Target, a DUF1491 family protein from Maritalea: MSRLRSELWVAALVRRLNSVGDFCVVSRKGDKDAGQIWIEIDHLDGRHTLLAPAPANPDATEKEFIARVEAGDGQTVQSRLAKEVEYDPDFWVVSIETRKADLGLKIVSLN

Starting binder, a nanobody (VHH) of 113 residues: QVQLQESGGGLVQPGGSLRLSCAASGTTIRNNMMGWYRQAPGKERELVASIIDDDNTRYAESVEGRFTISRDNVKNTLYLQMNSLKPEDTAMYYCRDYFYRSWGQGTQVTVSS

Predicted structure:
Amino acid sequence: MSRLRSELWVAALVRRLNSVGDFCVVSRKGDKDAGQIWIEIDHLDGRHTLLAPAPANPDATEKEFIARVEAGDGQTVQSRLAKEVEYDPDFWVVSIETRKADLGLKIVSLN
Amino acid sequence: QVQLQESGGGLVQPGGSLRLSCAASGTTIRNNMMGWYRQAPGKERELVASIIDDDNTRYAESVEGRFTISRDNVKNTLYLQMNSLKPEDTAMYYCRDYFYRSWGQGTQVTVSS
Repeated sequence: MSRLRSELWVAALVRRLNSVGDFCVVSRKGDKDAGQIWIEIDHLDGRHTLLAPAPANPDATEKEFIARVEAGDGQTVQSRLAKEVEYDPDFWVVSIETRKADLGLKIVSLN
Repeated sequence: QVQLQESGGGLVQPGGSLRLSCAASGTTIRNNMMGWYRQAPGKERELVASIIDDDNTRYAESVEGRFTISRDNVKNTLYLQMNSLKPEDTAMYYCRDYFYRSWGQGTQVTVSS
């Protein structure tokens, strides 16, 4: 199974989003090869979204995410991320500020 | 709670050097994007330098070649080495942790006769 290293996947996302005028930075560096990738989004209207990796899906053709916080406040996102450091110190965080609804990220439900 | 405490500012003559420190407590900063910002009176706060790791640093054009950002993970401390200081570098300098979105209280750098 071919797998893009986490560092490269993150770099590509950051480059893509910045090239279209979104603010996007790596706010926390994880393991370069296999670190889990979390994404936080400030929607610039008081709402925030936190995306975590979705459970493995053998049929997936791209990385899948689940929303851990949907349209919540920034403190809720920050508290969840701070807690994750205790469980997994090697995860990445990509921080995004954007008014766009679609960032080209595959978000799935756990229903 | 993450706390950042800057030190090392002061009065220095043009052409002089200073080394700023930012001691972090409440967490380790090893994995976090860190930065130095500055704000002169009546001006907006601006990015001076940022670091995600030893191989990935970024500088404002106005300080490139003169300032060096670095981090000591054992001491949990961020540094800014400032050389060839100019009067235009006079400002309050702030440390930032991007992951925790934390700021220090600042340390004053004054470059003047």

The site combined a target strand, V25 to R28, and the loop residue K29 with a helical face bearing Q78, L81, A82 and V85. The target's E40, V93 and S95, in strands, and P89, in a loop, completed it. In the starting design, the binder's CDR1 ran along the V25 to K29 stretch, CDR2 met K29, and CDR3 reached across toward the helix.

Residues are numbered sequentially along each chain, without an antibody numbering scheme. All structures and outcomes were computed rather than measured, with each effect judged by comparing predicted interfaces. Each variant was made from and compared with the baseline, meaning the best design up to that point.

Y98A, in CDR3, was predicted to be tolerated. The tyrosine had rested against the target's S27, which the alanine only grazed. Removing the ring made little difference, suggesting that this contact contributed little. The starting design remained the baseline.

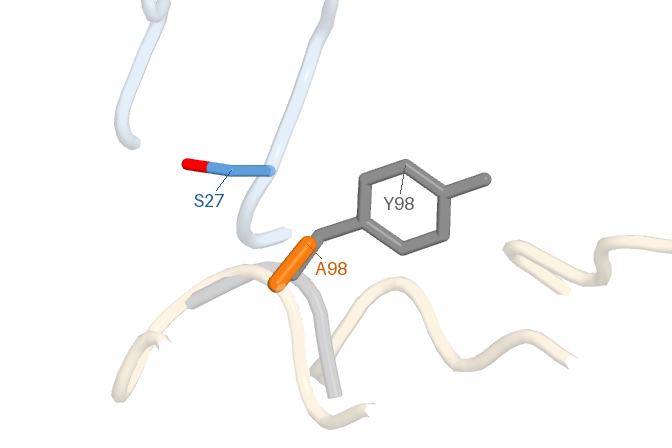
Y98A beside target S27, with the old side chain in gray, the new one in orange and the target in blue. Only one of the repeated predictions is pictured each time, with dashes for its possible hydrogen bonds; the text counts only contacts that most of the models share.

N32R, in CDR1, gave a large predicted loss. The asparagine had formed a hydrogen bond with the target's R28, whereas the arginine variant could not be placed on the target with confidence. Repulsion between neighbouring positive charges was a plausible cause, though there was no reliable structure to show it.

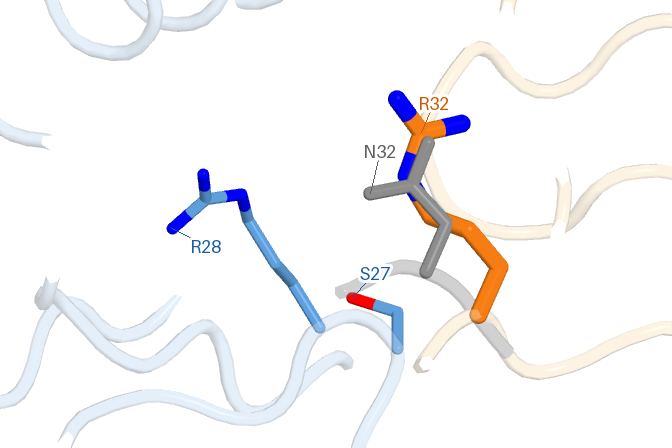
N32R with target residues S27 and R28.

D53Q/Y98Q, changing CDR2 and CDR3 together, ranked far worse. The binder's D53 had lain against target K29 and formed a salt bridge with it, while Y98 had touched target S27. No dependable binding arrangement emerged for the double mutant. Since alanine had been tolerated at 98, suspicion fell on the loss of the negative charge at 53, but D53Q was not tested alone.

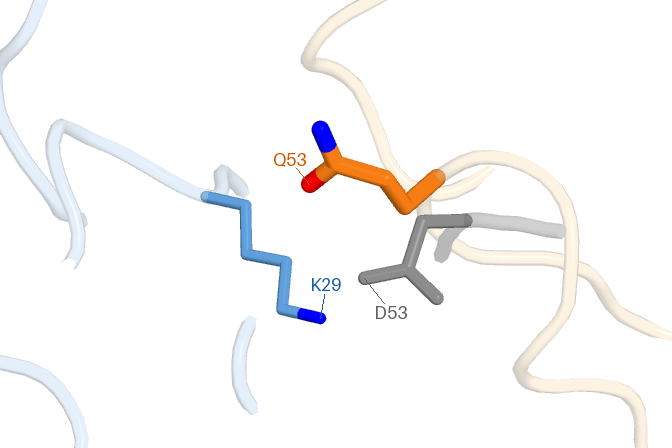
The D53Q mutation next to target K29.

F99Q, in CDR3, was predicted to be severely damaging. The phenylalanine had sat between strand and helix, surrounded by the target's R28, L81, V85, F91 and V93. With glutamine there, the binder's position became uncertain. A polar amide was probably a poor substitute for an aromatic ring in this largely hydrophobic pocket.

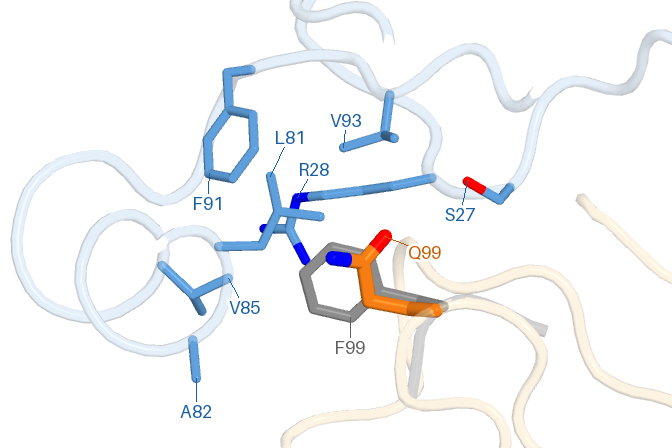
F99Q among target residues including R28, L81, V85, F91 and V93.

M33S, in CDR1, ranked about level with the baseline and was not kept. The methionine had covered target V25, V26 and S27. Serine stayed against S27 and added a hydrogen bond to the backbone of V26, while the main chains of binder residue 33 and target S27 remained hydrogen bonded. The new polar contact may have offset the reduced packing.

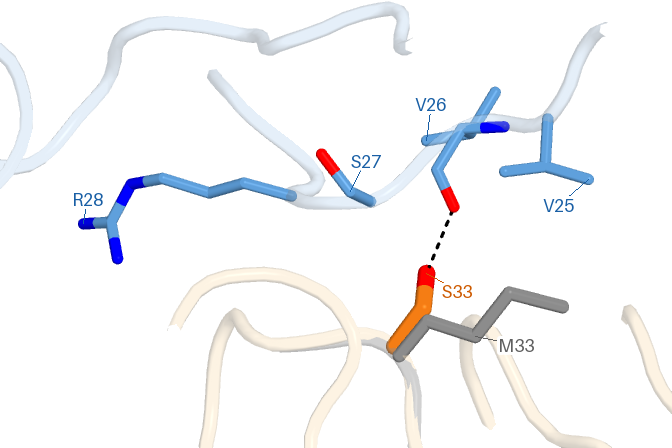
M33S along target residues V25 to R28.

F99S brought a large predicted loss. Serine reached only the target's S27, giving up the ring's contacts in the pocket. Elsewhere, binder V2 met target Q78, binder R30 made a backbone hydrogen bond to target R28, and binder N31 leaned on target K29. However, N31 lost a hydrogen bond to that lysine's backbone, and binder D53 no longer packed against it. The scattered additions apparently could not replace a buried ring.

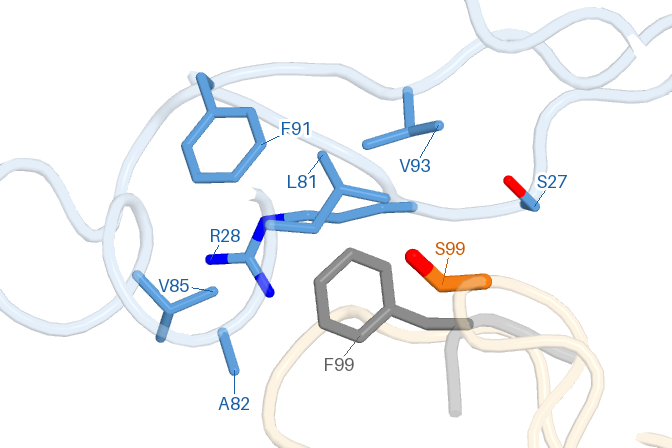
F99S with target S27, R28, L81, V85 and their neighbours.

Y98N was predicted to be neutral. Unlike the tyrosine, which had lain on target S27, the asparagine made no consistent contact with the target. As with alanine, the interface seemed to manage without the ring at this position.

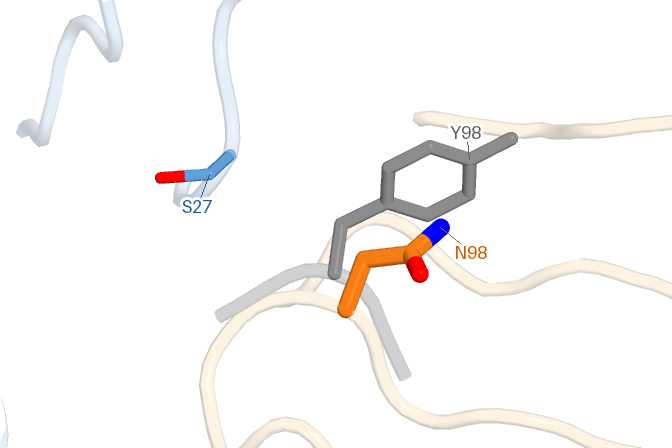
Y98N near target S27.

F99D ranked worse than the baseline. The binder was modelled in a different pose, in which the aspartate had none of the phenylalanine's pocket contacts and merely brushed target P55. Burying a charge among hydrophobic side chains is costly, which may explain the move. Because the pose differed, the milder loss than with glutamine or serine was no evidence that aspartate suited the pocket.

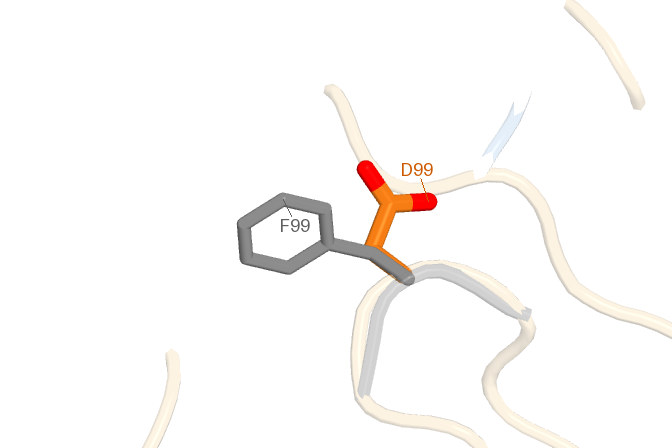
F99D, with the old binder superimposed on the new pose and no target residue near enough to draw.

R101N, in CDR3, was predicted to be tolerated. The arginine had formed a salt bridge with target E40 and rested against target Q78. Asparagine kept only a glancing contact with Q78, and the binder's D53 stopped packing against target K29. The bridge to E40 therefore looked dispensable in this background, and the baseline was unchanged.

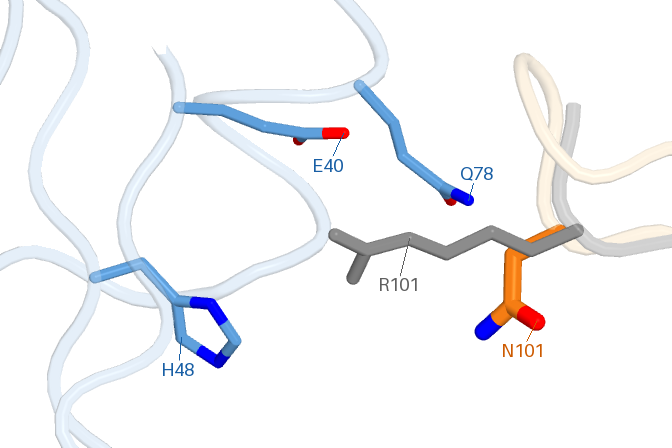
R101N with target residues E40, H48 and Q78.

Y98I/R101F was predicted to be strongly damaging. The isoleucine lost the tyrosine's contact with target S27, which the binder's F99 picked up. At 101, a phenyl ring lay against target E40 in place of the salt bridge. Both positions had accepted other residues, so the missing contacts alone were an unlikely explanation. Covering a carboxylate with a nonpolar ring may have been costly, although the effects of the two mutations could not be separated.

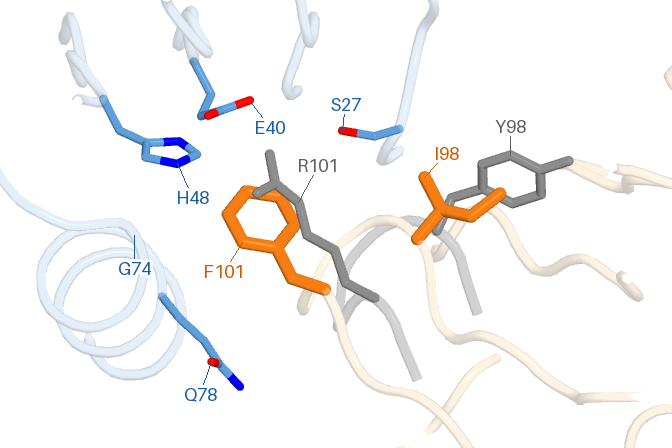
Y98I/R101F with target residues including S27, E40 and Q78.

Y100W, in CDR3, gave a predicted gain and became the baseline. The tyrosine had only skimmed Q78, A82 and V85 on the target helix, whereas tryptophan settled against A82 and V85. Next to it, the binder's F99 gained a backbone hydrogen bond to target Q78 and lost contact with target F91. The broader indole ring probably covered the small nonpolar side chains of the helix more fully.

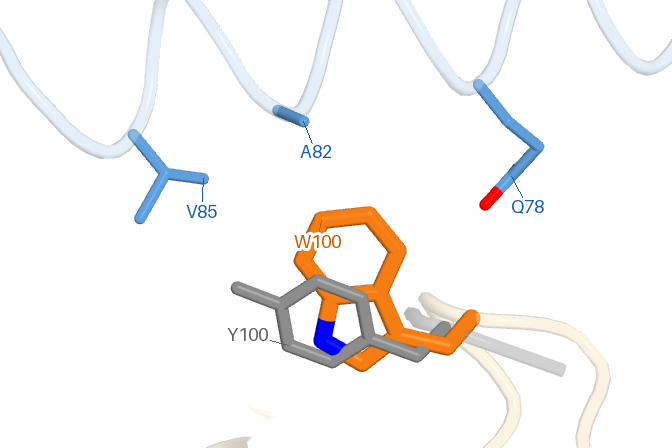
Y100W beside target residues Q78, A82 and V85.

M33L ranked better and was carried forward alongside Y100W. Like methionine in that baseline, leucine lay against target V25 and S27 and kept the main-chain hydrogen bond with S27. The new contacts came from the binder's Y98, which met target V25 and hydrogen bonded to target E97. The less flexible leucine may have fitted the strand more snugly, but its own contacts did not explain the gain.

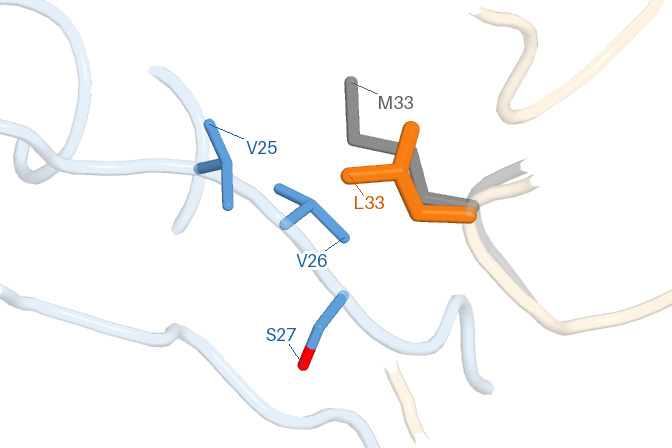
M33L with target residues V25, V26 and S27.

I52E, in CDR2, was predicted to be damaging. Isoleucine had nestled against target V26, R28 and K29, while glutamate made only faint contact with V26 and K29. The binder also lost the hydrogen bond from N32 to target R28 and the packing of Y98 against target V25 and S27, though its R101 gained a salt bridge with target E97. Despite the positive charges nearby, position 52 appeared to need nonpolar packing more than an acid.

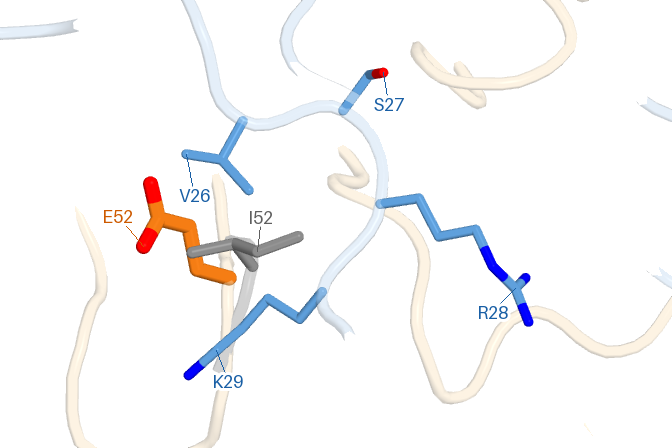
I52E beside target residues V26 to K29.

F99V ranked far worse. Valine retained the contacts with target S27 and R28 but fell short of L81, V85 and V93, and the backbone hydrogen bond to target Q78 disappeared. The binder's W100 now touched target L81, while N31 lost a hydrogen bond to target K29 and Y98 left the strand. Hydrophobic character alone seemed insufficient at 99 without the reach of the ring.

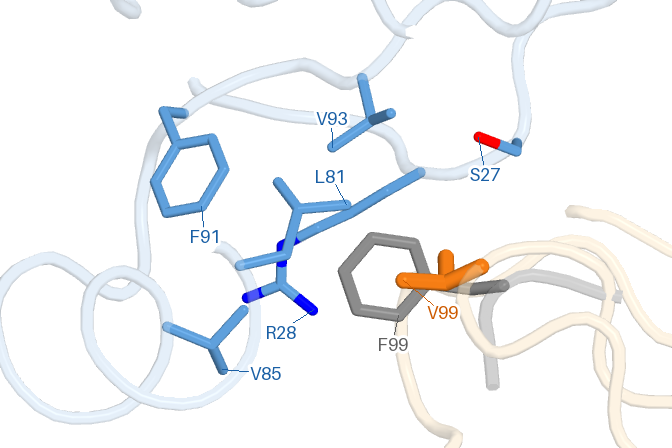
F99V among target residues S27, R28, L81, V85, F91 and V93.

N31Y, in CDR1, produced no appreciable predicted change and was not adopted. Tyrosine preserved both the packing against target R28 and the hydrogen bond between the main chains of residue 31 and target K29. It lacked the asparagine's additional bond to the K29 backbone. The main-chain pairing, which many side chains can support, was probably the more important part.

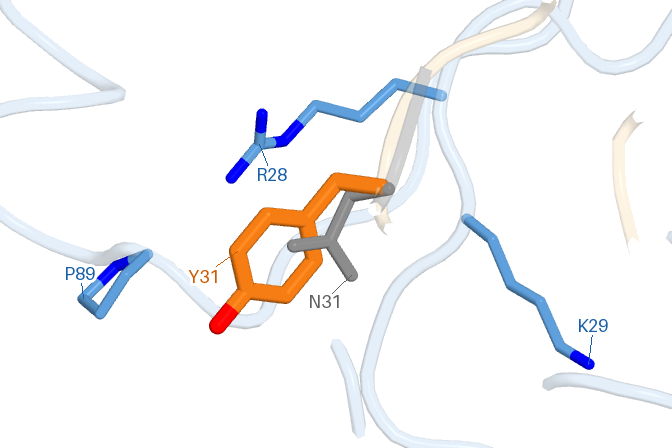
N31Y with target residues R28, K29 and P89.

N32L/R101K was predicted to be advantageous, and both mutations joined the baseline. Leucine lay against target R28 where asparagine had hydrogen bonded to it, and lysine maintained the salt bridge with target E40. The binder's N31 shifted its packing from target R28 to K29, L33 gained target V26, and Y98 came away from target V25 and S27. Arginine has an aliphatic stem that can suit a leucine neighbour, but neither mutation was tested alone, so the gain belonged to the pair.

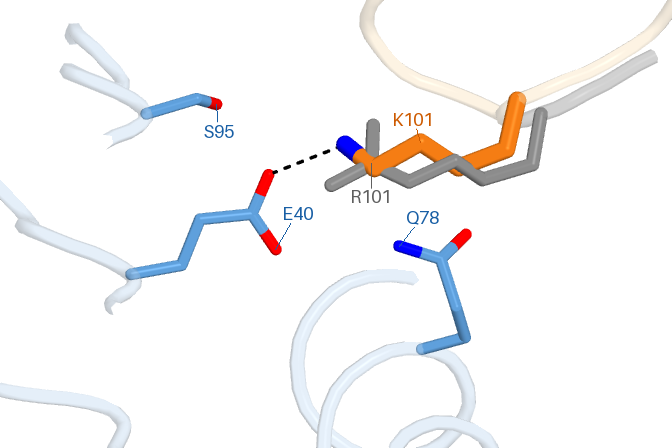
The R101K mutation with target residues E40, Q78 and S95.

Y98F ranked about the same as the baseline, so tyrosine stayed. By this stage the tyrosine hardly reached target S27, and the phenylalanine instead lay against target F23. That aromatic contact brought no evident benefit, in keeping with the indifference to alanine and asparagine here.

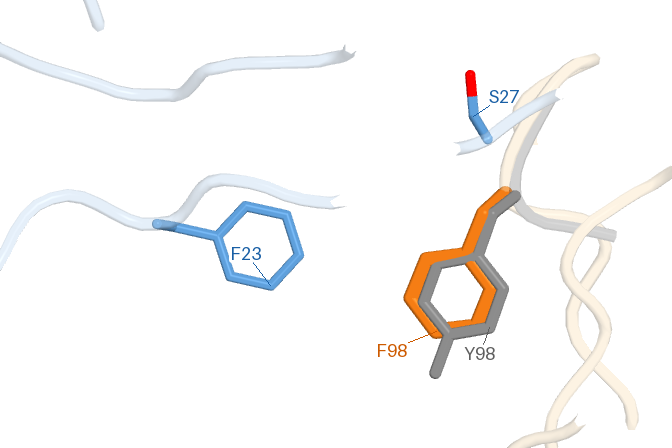
Y98F with target residues F23 and S27.

L32R led to a large predicted loss. The arginine still touched target R28, as leucine had, but placed its own positive charge close by. The binder's L33 also lost contact with target V26. Together with N32R, this pointed to charge repulsion as the likely problem with arginine at 32.

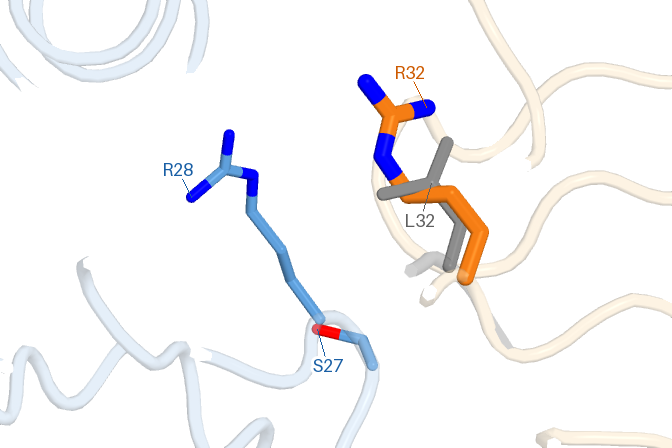
L32R beside target residues S27 and R28.

I52D was predicted to be highly damaging. Isoleucine had rested on target V26 and K29, whereas aspartate held no stable contact, and binder L33 also parted from V26. Binder D53 now packed against target K29, and binder D54 formed a salt bridge with that lysine but came near the like charge of target E7. As with glutamate, losing nonpolar contact probably outweighed any added attraction, and the shorter acid fared poorly even beside a lysine.

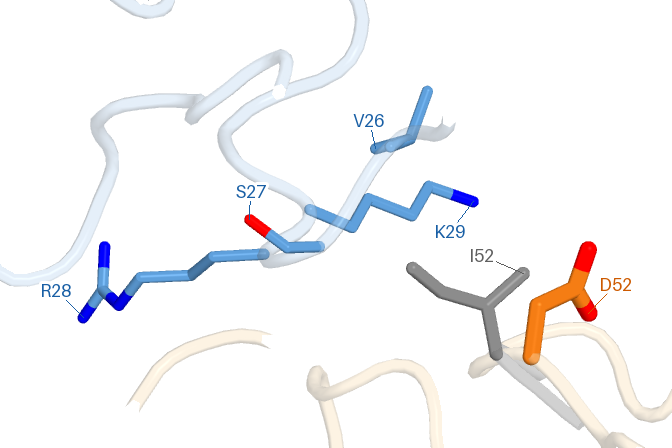
I52D alongside target residues V26 to K29.

The best design overall was N32L/M33L/Y100W/R101K. It ranked far better than the starting nanobody, and its interface was predicted with confidence.

Its sequence: QVQLQESGGGLVQPGGSLRLSCAASGTTIRNLLMGWYRQAPGKERELVASIIDDDNTRYAESVEGRFTISRDNVKNTLYLQMNSLKPEDTAMYYCRDYFWKSWGQGTQVTVSS

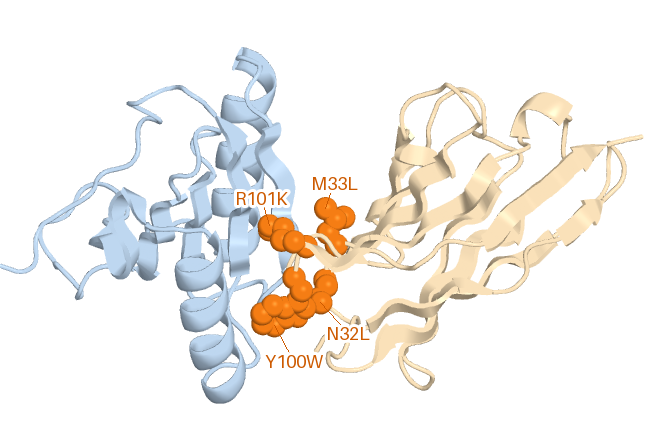
The whole final complex, with the target in pale blue, the binder in pale orange and the side chains that differ from the start as orange spheres.

Taken together, the predictions favored a binder that filled the pocket between strand and helix while pairing its backbone with the target's S27 and K29. Phenylalanine at binder position 99 occupied that pocket against target R28, L81, V85 and V93, and every smaller or more polar replacement tried ranked worse. Tryptophan at 100 extended the nonpolar contact over target A82 and V85. Along the strand, the favored binder residues were leucine at 33 over target V25 to S27, and isoleucine at 52 against target V26 and K29. Leucine at 32, against target R28, was favored in combination with lysine at 101, opposite target E40.

The predictions also supported keeping binder D53 as a partner for target K29, though that evidence came from a double mutant. Binder position 98 accepted several side chains, and tyrosine at 31, serine at 33 and asparagine at 101 were each tolerated. The changes to avoid, as modelled, were removing the ring at 99, putting arginine at 32 beside target R28, placing an acid at 52, and combining isoleucine at 98 with phenylalanine at 101.